# Fitting an antibody to the helix-and-strand face of a Bacillota regulator

How do you cover a surface that is both charged and aromatic? Our target is the C-terminal region of a transcriptional regulatory protein from Bacillota. At this site, arginines and an aspartate share space with tyrosines and a tryptophan, so a binder must shield rings from water without stranding charges.

Here is the target: MKSNLGIKIDYDSHSVYIDGISIDLTPKEFELLYYFVENEGKILSREQILNRVWGYEYLGSPRTVDTHIYRLRIKLGNKADYINAVWGLGYKFEIKK

And here is our starting antibody Fv: VH: QVQLVQSEAEVKKPGSSVKVSCKASGGIFDLAIISWVRQAPGQGLEWMGGIMPQFDSTNYAQKFQGRVTITADKSTSTAYMELSSLRSEDTAVYYCARGDLEDGGPVDGSYAYWGQGTLVTVSS VL: DIQMTQSPSSLSASVGDRVTITCRASQSISSYLNWYQQKPGKAPKLLIYAASSLQSGVPSRFSGSGSGTDFTLTISSLQPEDFATYYCQQGYSRYFTFGQGTKVEIK

Modelled complex:
């Protein structure tokens, strides 16, 4: 059965579809979603996310991670609950049935 | 501007429960981290637990695990703390405190906004 | 849990004095250390976050320093309104903890 359960990502075209409907993500929101999907079921720390999406030389606040996850979850609509916080550890993407 | 208004003081008997409310106005409630901190008379501040309303995700200090329940109602921008099996040593002022994930201010775990406090007195 | 130990537990000082309060964590908390001021009957007020960042609206006579396990709050010239209890708090772990407090009294 199709593993994404309603999320389709095309990295080359930077296109994301939720239940067949295209959603418009900023470049950072797209990279964030892609990183989460690549690591389904794993807890990713804010530092891991920051380094992967913003780069290890990023000197700004780690809070940018939290803000972008909030914005991404709004755009994911009914798939927002696939991304959850884990107190003191980070965030996890997990497909829910 | 963020403001937190708590419910009124309560007097409770040992063995009962109390539920304190914390209504937030201003800011985006879903970006909040709401914590509950208590202070017994003449004592210091004690973190009890908190909630991230966006995720409906709670976390409790081990001391209060099993006695405290923290919830949030996004539709009213209100957080609640319920403490059960009250004892005389639970007499304290209970504060809600809010940190935000969105603003350019403090790193996670700092609380710029505090409610006025709710005195809960547990006596026979 | 990460234990936070403040020193001293209390101190007496005069208006104009330089006051230093220290906070030690039982393990490294990087720079996730906050300072609060509390006056009797009032909620705590955030002074310093991230060890050294001054919260908006807080007078510049307040400053914070440190990283890892050892942190300092300094009041460069104590004012009458600064007589209060001061708390450090770590925001590093999933279980936030406060120091026991330092009461600053008029001499």
């Amino acid at each position: 059965m199709k593993s994404n359960l309603g999320i389709k990502i095309d990295y080359d075209s930077h296109s994301v579809y939720i239940d067949g409907i295209s959603i418009d993500l900023t470049p950072k929101e797209f990279e964030l979603l892609y990183y989460f999907v690549e690591n389904e079921g794993k807890i990713l720390s804010r530092e891991q996310i920051l380094n992967r999406v913003w780069g290890y030389e990023y000197l700004g606040s780690p809070r940018t991670v939290d803000t972008h996850i909030y914005r991404l979850r709004i755009k994911l609509g009914n798939k927002a609950d696939y991304i959850n916080a884990v107190w003191g550890l980070g965030y996890k993407f997990e497909i829910k049935k | 501007q963020v403001q937190l208004v708590q419910s009124e003081a309560e007097v409770k008997k040992p063995g009962s429960s109390v539920k304190v409310s914390c209504k937030a106005s201003g800011g985006i409630f879903d970006l909040a981290i709401i914590s509950w901190v208590r202070q017994a008379p003449g004592q210091g501040l004690e973190w009890m637990g908190g909630i991230m309303p966006q995720f409906d995700s709670t976390n409790y200090a081990q001391k209060f695990q099993g006695r405290v329940t923290i919830t949030a109602d996004k539709s009213t921008s209100t957080a609640y703390m319920e403490l059960s099996s009250l004892r005389s040593e639970d007499t304290a002022v209970y504060y809600c405190a809010r940190g935000d994930l969105e603003d350019g201010g403090p790193v996670d775990g700092s609380y710029a906004y505090w409610g006025q406090g709710t005195l809960v007195t547990v006596s026979s | 849990d990460i234990q936070m130990t403040q020193s001293p537990s209390s101190l007496s000082a005069s208006v104009g004095d330089r006051v230093t309060i220290t906070c030690r964590a039982s393990q490294s908390i990087s720079s996730y250390l906050n300072w609060y001021q509390q006056k009797p009957g009032k909620a705590p007020k955030l002074l310093i976050y991230a060890a050294s960042s001054l919260q908006s609206g807080v007078p510049s006579r307040f400053s914070g320093s440190g990283s890892g396990t050892d942190f300092t709050l300094t009041i460069s010239s104590l004012q009458p309104e600064d007589f209060a209890t001061y708390y450090c708090q770590q925001g590093y772990s999933r279980y936030f903890t406060f120091g026991q407090g330092t009461k600053v009294e008029i001499k």

Every structure and effect we discuss is a model's prediction, plausible but untested by experiment. Numbering runs sequentially along each chain, rather than by an antibody scheme. We compare each mutant with the parent, meaning the best design so far.

## Heavy-chain D108E

We begin in CDR-H3, where heavy-chain Asp108 only grazes the target's Arg46 and Arg63. Under D108E, predicted binding is better, and this mutant becomes the parent. The glutamate forms salt bridges with both arginines, probably because its extra methylene brings the same charge within reach.

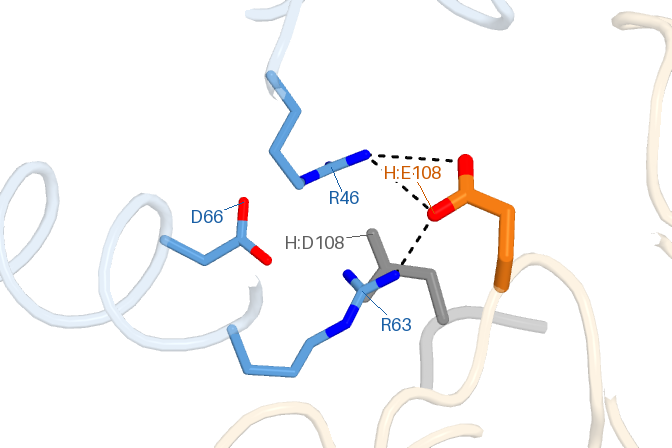
Heavy-chain D108E near the target's Arg46, Arg63 and Asp66, with the old side chain gray, the new one orange and target residues blue. Each close-up shows one of several predicted models, with close polar atoms joined by dashes; the description keeps to bonds found in a majority of the models.

## Heavy-chain Q54F

In CDR-H2, heavy-chain Gln54 lies against the target's Tyr70 and Arg73 and hydrogen-bonds to that arginine. The predicted effect of Q54F is strongly unfavorable, so we keep the parent. There is no reliable pose to inspect, although we know a phenyl ring cannot replace an amide's hydrogen bonding.

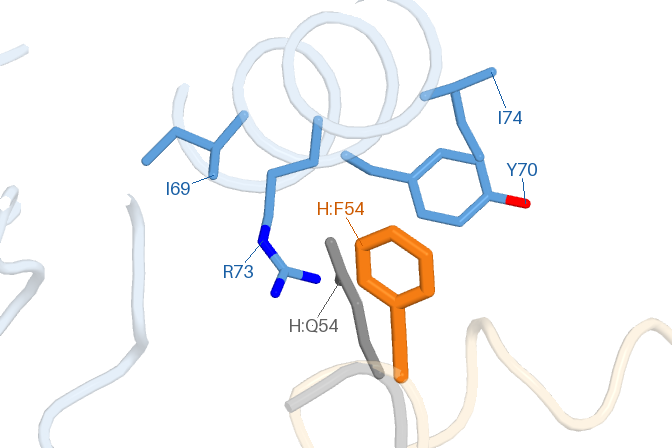
Heavy-chain Q54F with the target's Ile69, Tyr70, Arg73 and Ile74.

## Light-chain R94G

Over in CDR-L3, light-chain Arg94 rests on the target's Trp87. R94G comes out as affinity-enhancing in the model, and we carry it forward. Glycine hardly reaches the tryptophan, so added contact cannot explain the gain. Perhaps the loop settles more easily without a side chain here.

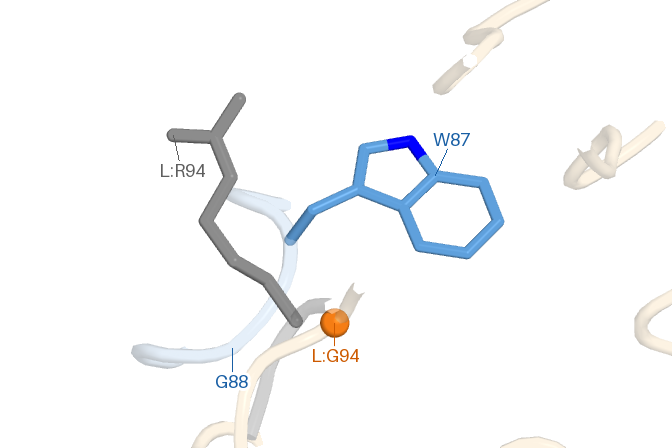
Light-chain R94G beside the target's Trp87 and Gly88.

## Heavy-chain Q54F again

We return to heavy-chain Gln54, which in this parent packs against the target's Tyr70 and Arg73, bonding to the latter through both side chain and backbone. For Q54F we compute much weaker binding, and the parent stays.

This time we can see a pose, and it has shifted. The ring meets the target's Tyr70, Arg73 and Ile74, and the backbone hydrogen bond survives, but the side-chain bond is gone. Heavy-chain Phe55 and Thr58 gain contacts, while heavy-chain Ile28 and Asp30 leave the target's Tyr70. Extra packing seems a poor trade for the amide.

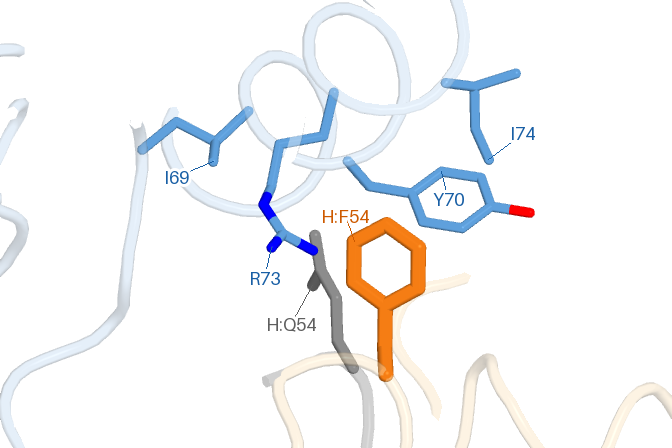
Heavy-chain Q54F with the target's Ile69, Tyr70, Arg73 and Ile74.

## Heavy-chain L31I

Now to CDR-H1, where heavy-chain Leu31 leans on the target's Tyr70. With L31I, modelled binding is worse, and we keep leucine. Isoleucine still meets the tyrosine, so the contacts offer no explanation; leucine's shape may simply fit the ring better.

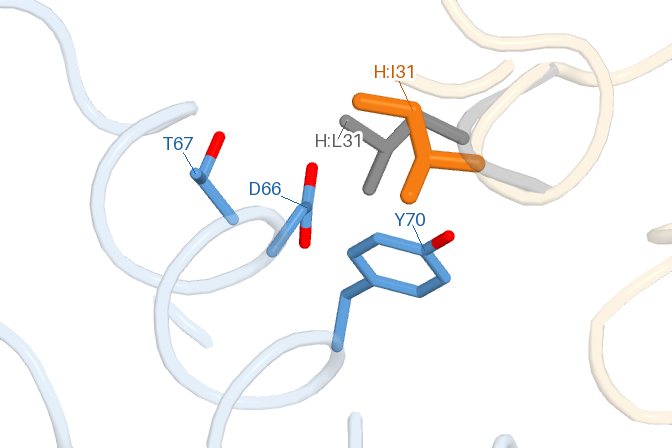
Heavy-chain L31I near the target's Asp66, Thr67 and Tyr70.

## Heavy-chain L31K

Next, L31K places a lysine at that same contact with the target's Tyr70. The predicted effect is unfavorable, and leucine remains. Lysine reaches the ring, but the pose moves. Heavy-chain Glu102 and Asp103 pick up contacts, while heavy-chain Ile28, Asp30 and Gln54 all lose the tyrosine. Again, merely touching this ring appears insufficient.

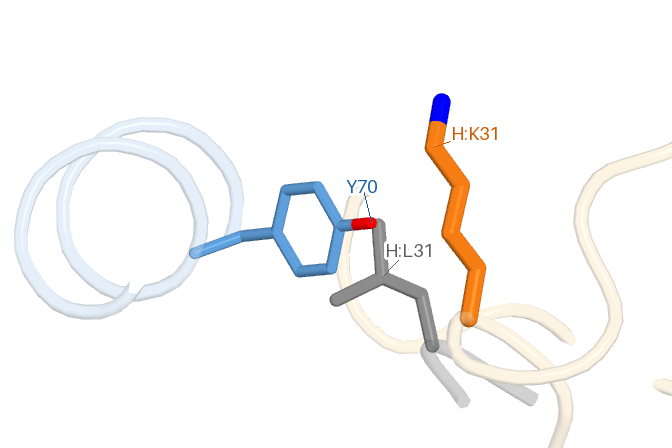
Heavy-chain L31K at the target's Tyr70, with the old binder laid onto the new pose.

## Heavy-chain D100E

Heavy-chain Asp100, in CDR-H3, brushes the target's Arg63. We would label D100E affinity-neutral on this prediction, so the parent stands. The glutamate finds no lasting contact. Extra length presumably helps only when it points toward a partner.

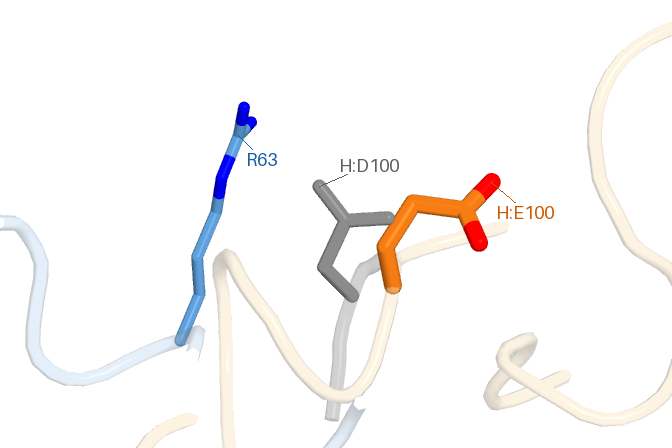
Heavy-chain D100E and the target's Arg63.

## Heavy-chain S57T

Back in CDR-H2, heavy-chain Ser57 hydrogen-bonds to the target's Trp87. S57T gives far weaker computed binding, and we leave it behind. Threonine keeps a hydroxyl but loses the bond, only skimming the target's Ala85 and Trp87. Heavy-chain Met52 also comes off that alanine, though heavy-chain Leu101 gains the target's Arg63. The added methyl probably crowds a snug spot.

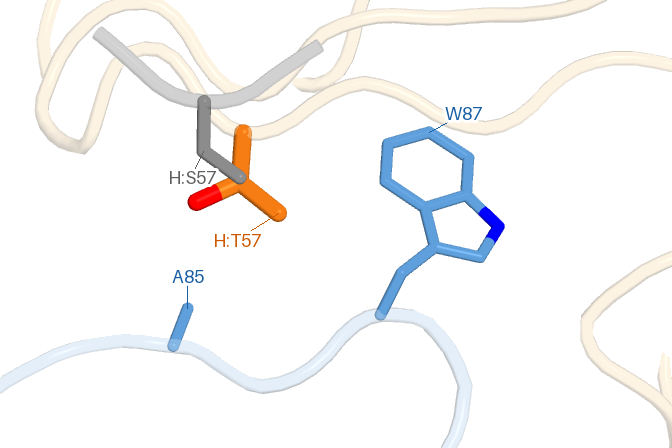
Heavy-chain S57T beside the target's Ala85 and Trp87.

## Heavy-chain G50Q

Heavy-chain Gly50, also in CDR-H2, makes only glancing contact with the target's Trp87. Under G50Q, predicted binding is much worse, so glycine stays. The model cannot place this complex with confidence. Lack of room for a side chain is one possible cause.

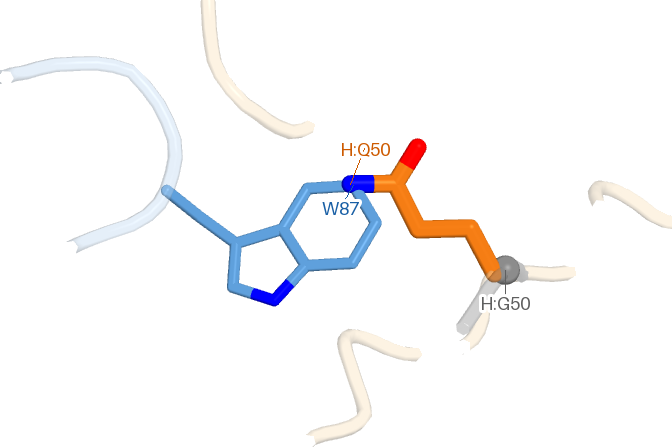
Heavy-chain G50Q near the target's Trp87, with the mutant laid onto the earlier design's pose.

## Heavy-chain D30Q

Heavy-chain Asp30 sits against the target's Tyr70 from CDR-H1. The modelled effect of D30Q is essentially neutral, and we keep the parent. Glutamine packs on the same ring, suggesting that this contact does not need a negative charge.

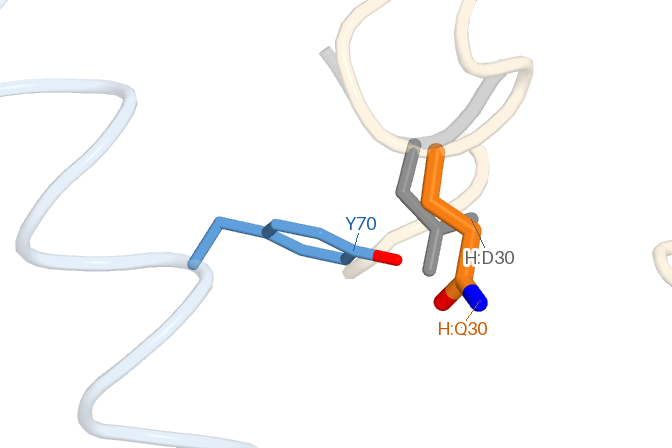
Heavy-chain D30Q at the target's Tyr70.

## Heavy-chain G50I

Consider heavy-chain Gly50 once more, at the fringe of the target's Trp87, now with G50I. The prediction marks it as sharply affinity-reducing, and it goes no further. Isoleucine does pack on the tryptophan, but heavy-chain Ile33 loses its own contact there. Since a polar and a hydrophobic replacement both fare badly, bulk is the likely problem.

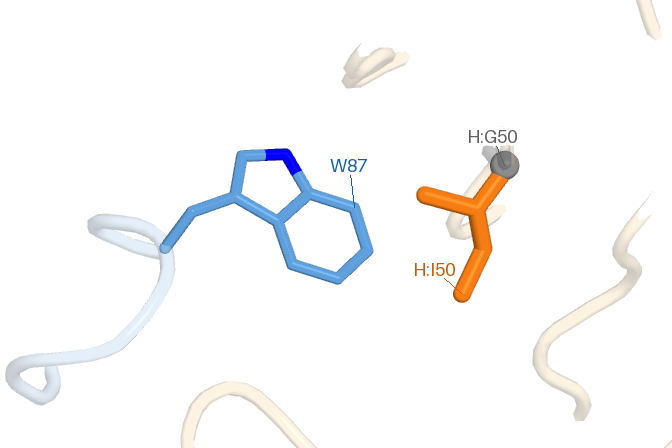
Heavy-chain G50I beside the target's Trp87.

## Heavy-chain D103I

In CDR-H3, heavy-chain Asp103 has no persistent partner on the target. Computed binding for D103I is about the same, so the parent is retained. Isoleucine grazes the target's Arg63, and heavy-chain Leu101 now packs against that arginine, apparently to little benefit.

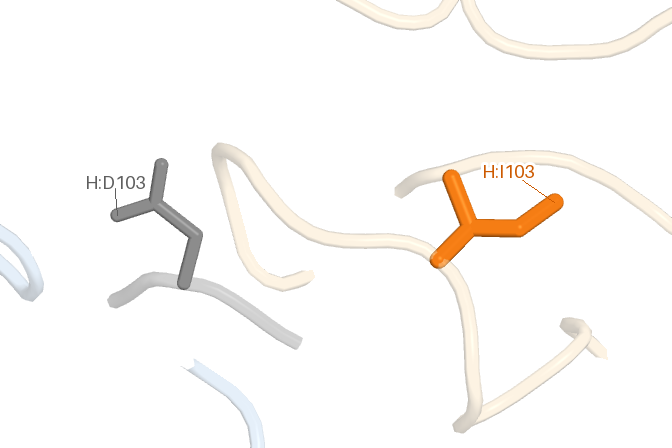
Heavy-chain D103I, with the old binder laid onto the new pose and no target residue near enough to draw.

## Heavy-chain F55I

Heavy-chain Phe55 reaches from CDR-H2 to the target's helical Arg73 and to its strand residues Asn84, Ala85 and Tyr91. With F55I, binding is predicted to be far worse, and we keep phenylalanine. No trustworthy pose emerges. A smaller, branched side chain plausibly cannot span helix and strands as the flat ring does.

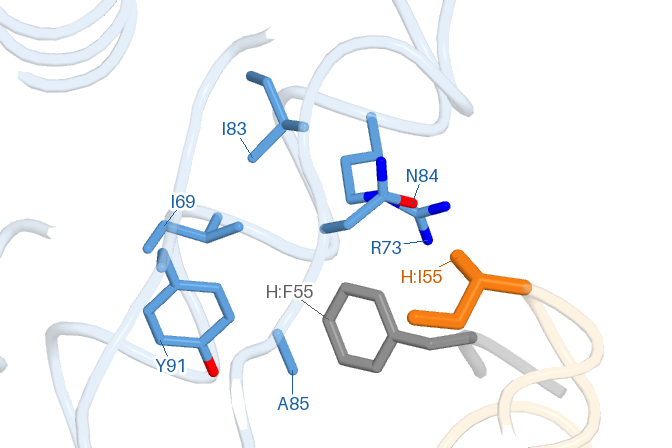
Heavy-chain F55I among the target's Ile69, Arg73, Ile83, Asn84, Ala85 and Tyr91.

## Heavy-chain G104Q

Heavy-chain Gly104, in CDR-H3, makes no consistent contact with the target. G104Q has a roughly neutral predicted effect and is not adopted. Glutamine brushes the target's Ser61, and heavy-chain Val107 gains a backbone hydrogen bond to the target's Arg63. Such peripheral contacts may only repay the cost of ordering a flexible loop.

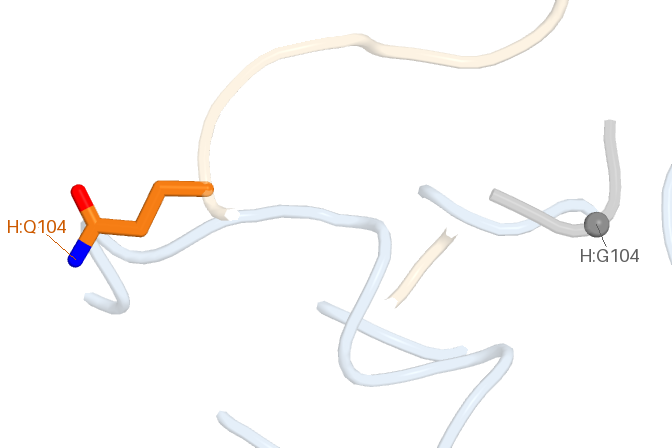
Heavy-chain G104Q, with the old binder laid onto the new pose and no target residue within drawing range.

## Heavy-chain I28D

Heavy-chain Ile28 is another CDR-H1 residue resting on the target's Tyr70. The model classes I28D as affinity-reducing, so isoleucine stays. Aspartate scarcely meets the ring, and a short, charged group is probably a poor substitute for hydrophobic cover.

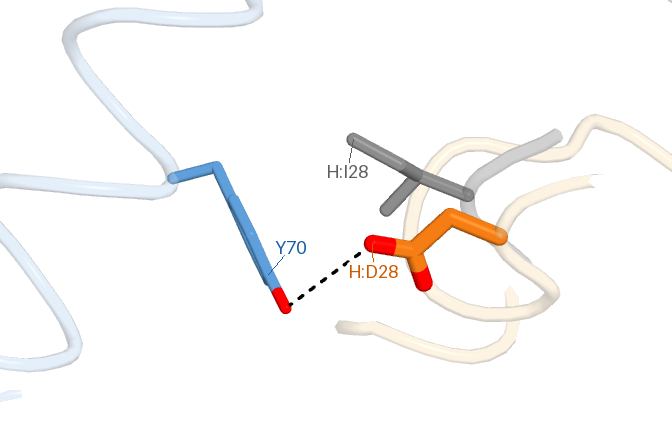
Heavy-chain I28D near the target's Tyr70.

## Heavy-chain V107G

Heavy-chain Val107, in CDR-H3, has no stable hold on the target. For V107G we compute tighter binding, and this becomes our parent. Glycine only skims the target's Arg63, which hardly accounts for the gain. A freer backbone might help position the neighboring heavy-chain Glu108.

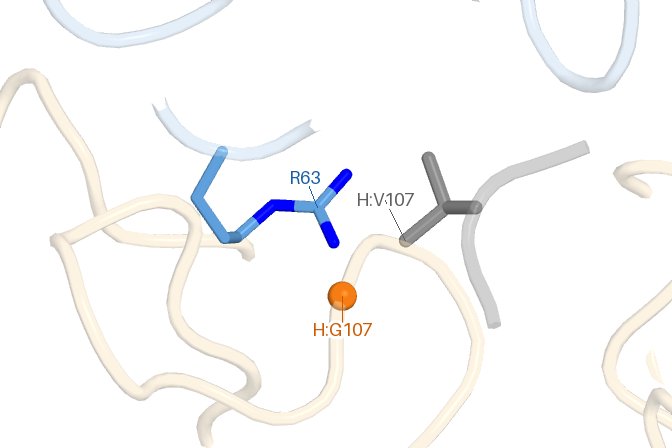
Heavy-chain V107G near the target's Arg63, with the old binder laid onto the new pose.

## Light-chain G94S

Light-chain Gly94 lightly touches the target's Trp87 and Gly88. Under G94S, expected binding is worse, and we retain glycine. Serine packs on the tryptophan, and heavy-chain Ser57 gains a backbone hydrogen bond to it, so the contacts do not explain the loss. Glycine outperforms both arginine and serine, which suggests a preference for space or backbone freedom.

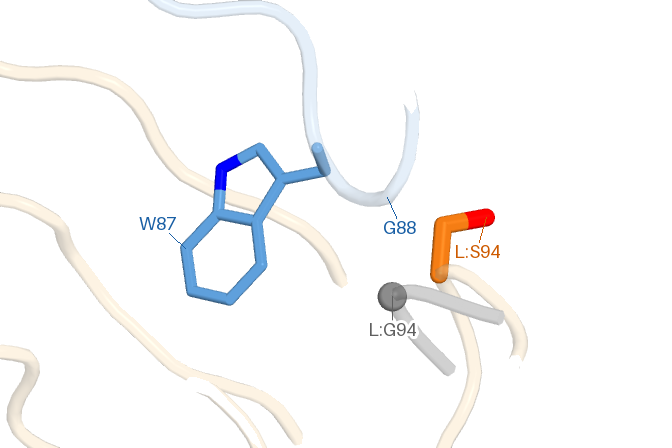
Light-chain G94S beside the target's Trp87 and Gly88.

## Heavy-chain G105R

Heavy-chain Gly105, in CDR-H3, just reaches the target's Arg63. The predicted effect of G105R is unfavorable, and the parent holds. The new arginine grazes the target's Arg46 and Pro62, while heavy-chain Glu108 loses a hydrogen bond to the backbone of the target's Gly88. A bulky positive group beside this basic patch may disturb the glutamate.

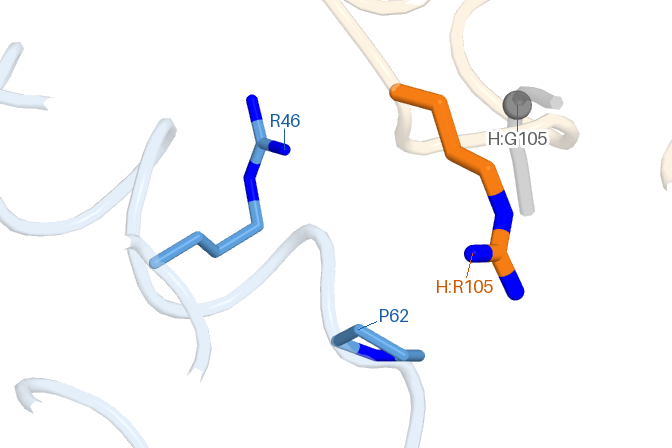
Heavy-chain G105R near the target's Arg46 and Pro62.

## What this target asks of a binder

Our best design combines heavy-chain D108E+V107G with light-chain R94G. It has a confidently modelled interface and is predicted to bind far better than the start.

Here is its sequence: VH: QVQLVQSEAEVKKPGSSVKVSCKASGGIFDLAIISWVRQAPGQGLEWMGGIMPQFDSTNYAQKFQGRVTITADKSTSTAYMELSSLRSEDTAVYYCARGDLEDGGPGEGSYAYWGQGTLVTVSS VL: DIQMTQSPSSLSASVGDRVTITCRASQSISSYLNWYQQKPGKAPKLLIYAASSLQSGVPSRFSGSGSGTDFTLTISSLQPEDFATYYCQQGYSGYFTFGQGTKVEIK

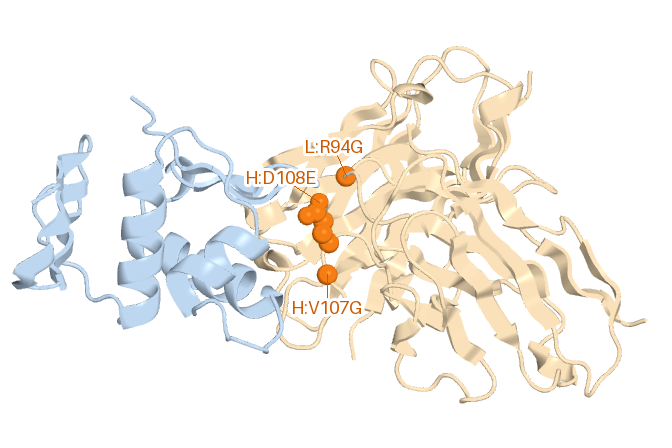
The final complex, with the target pale blue, the binder pale orange and side chains that differ from the start as orange spheres.

So what do the predictions favor? In CDR-H2, they favor an aromatic ring at heavy-chain 55 spanning helix and strands, glutamine at heavy-chain 54 bonding to the target's Arg73, and a small serine at heavy-chain 57 bonding to the target's Trp87. Heavy-chain Ile33, Met52 and Asn59 and light-chain Phe96 also surround that tryptophan, though we have not varied them.

The target's Tyr70 prefers hydrophobic cover from heavy-chain Ile28 and Leu31, while heavy-chain 30 accepts either aspartate or glutamine. The basic patch favors the reach of glutamate at heavy-chain 108, which in the final model pairs with the target's Arg46 and bonds to its Gly88 backbone. Heavy-chain 100, 103 and 104 tolerate the mutations we tried.

The predictions also favor glycine at heavy-chain 50 and 107 and at light-chain 94. They argue against crowding the target's Trp87, placing an arginine beside its basic patch, or trading a well-placed hydrogen bond for more packing.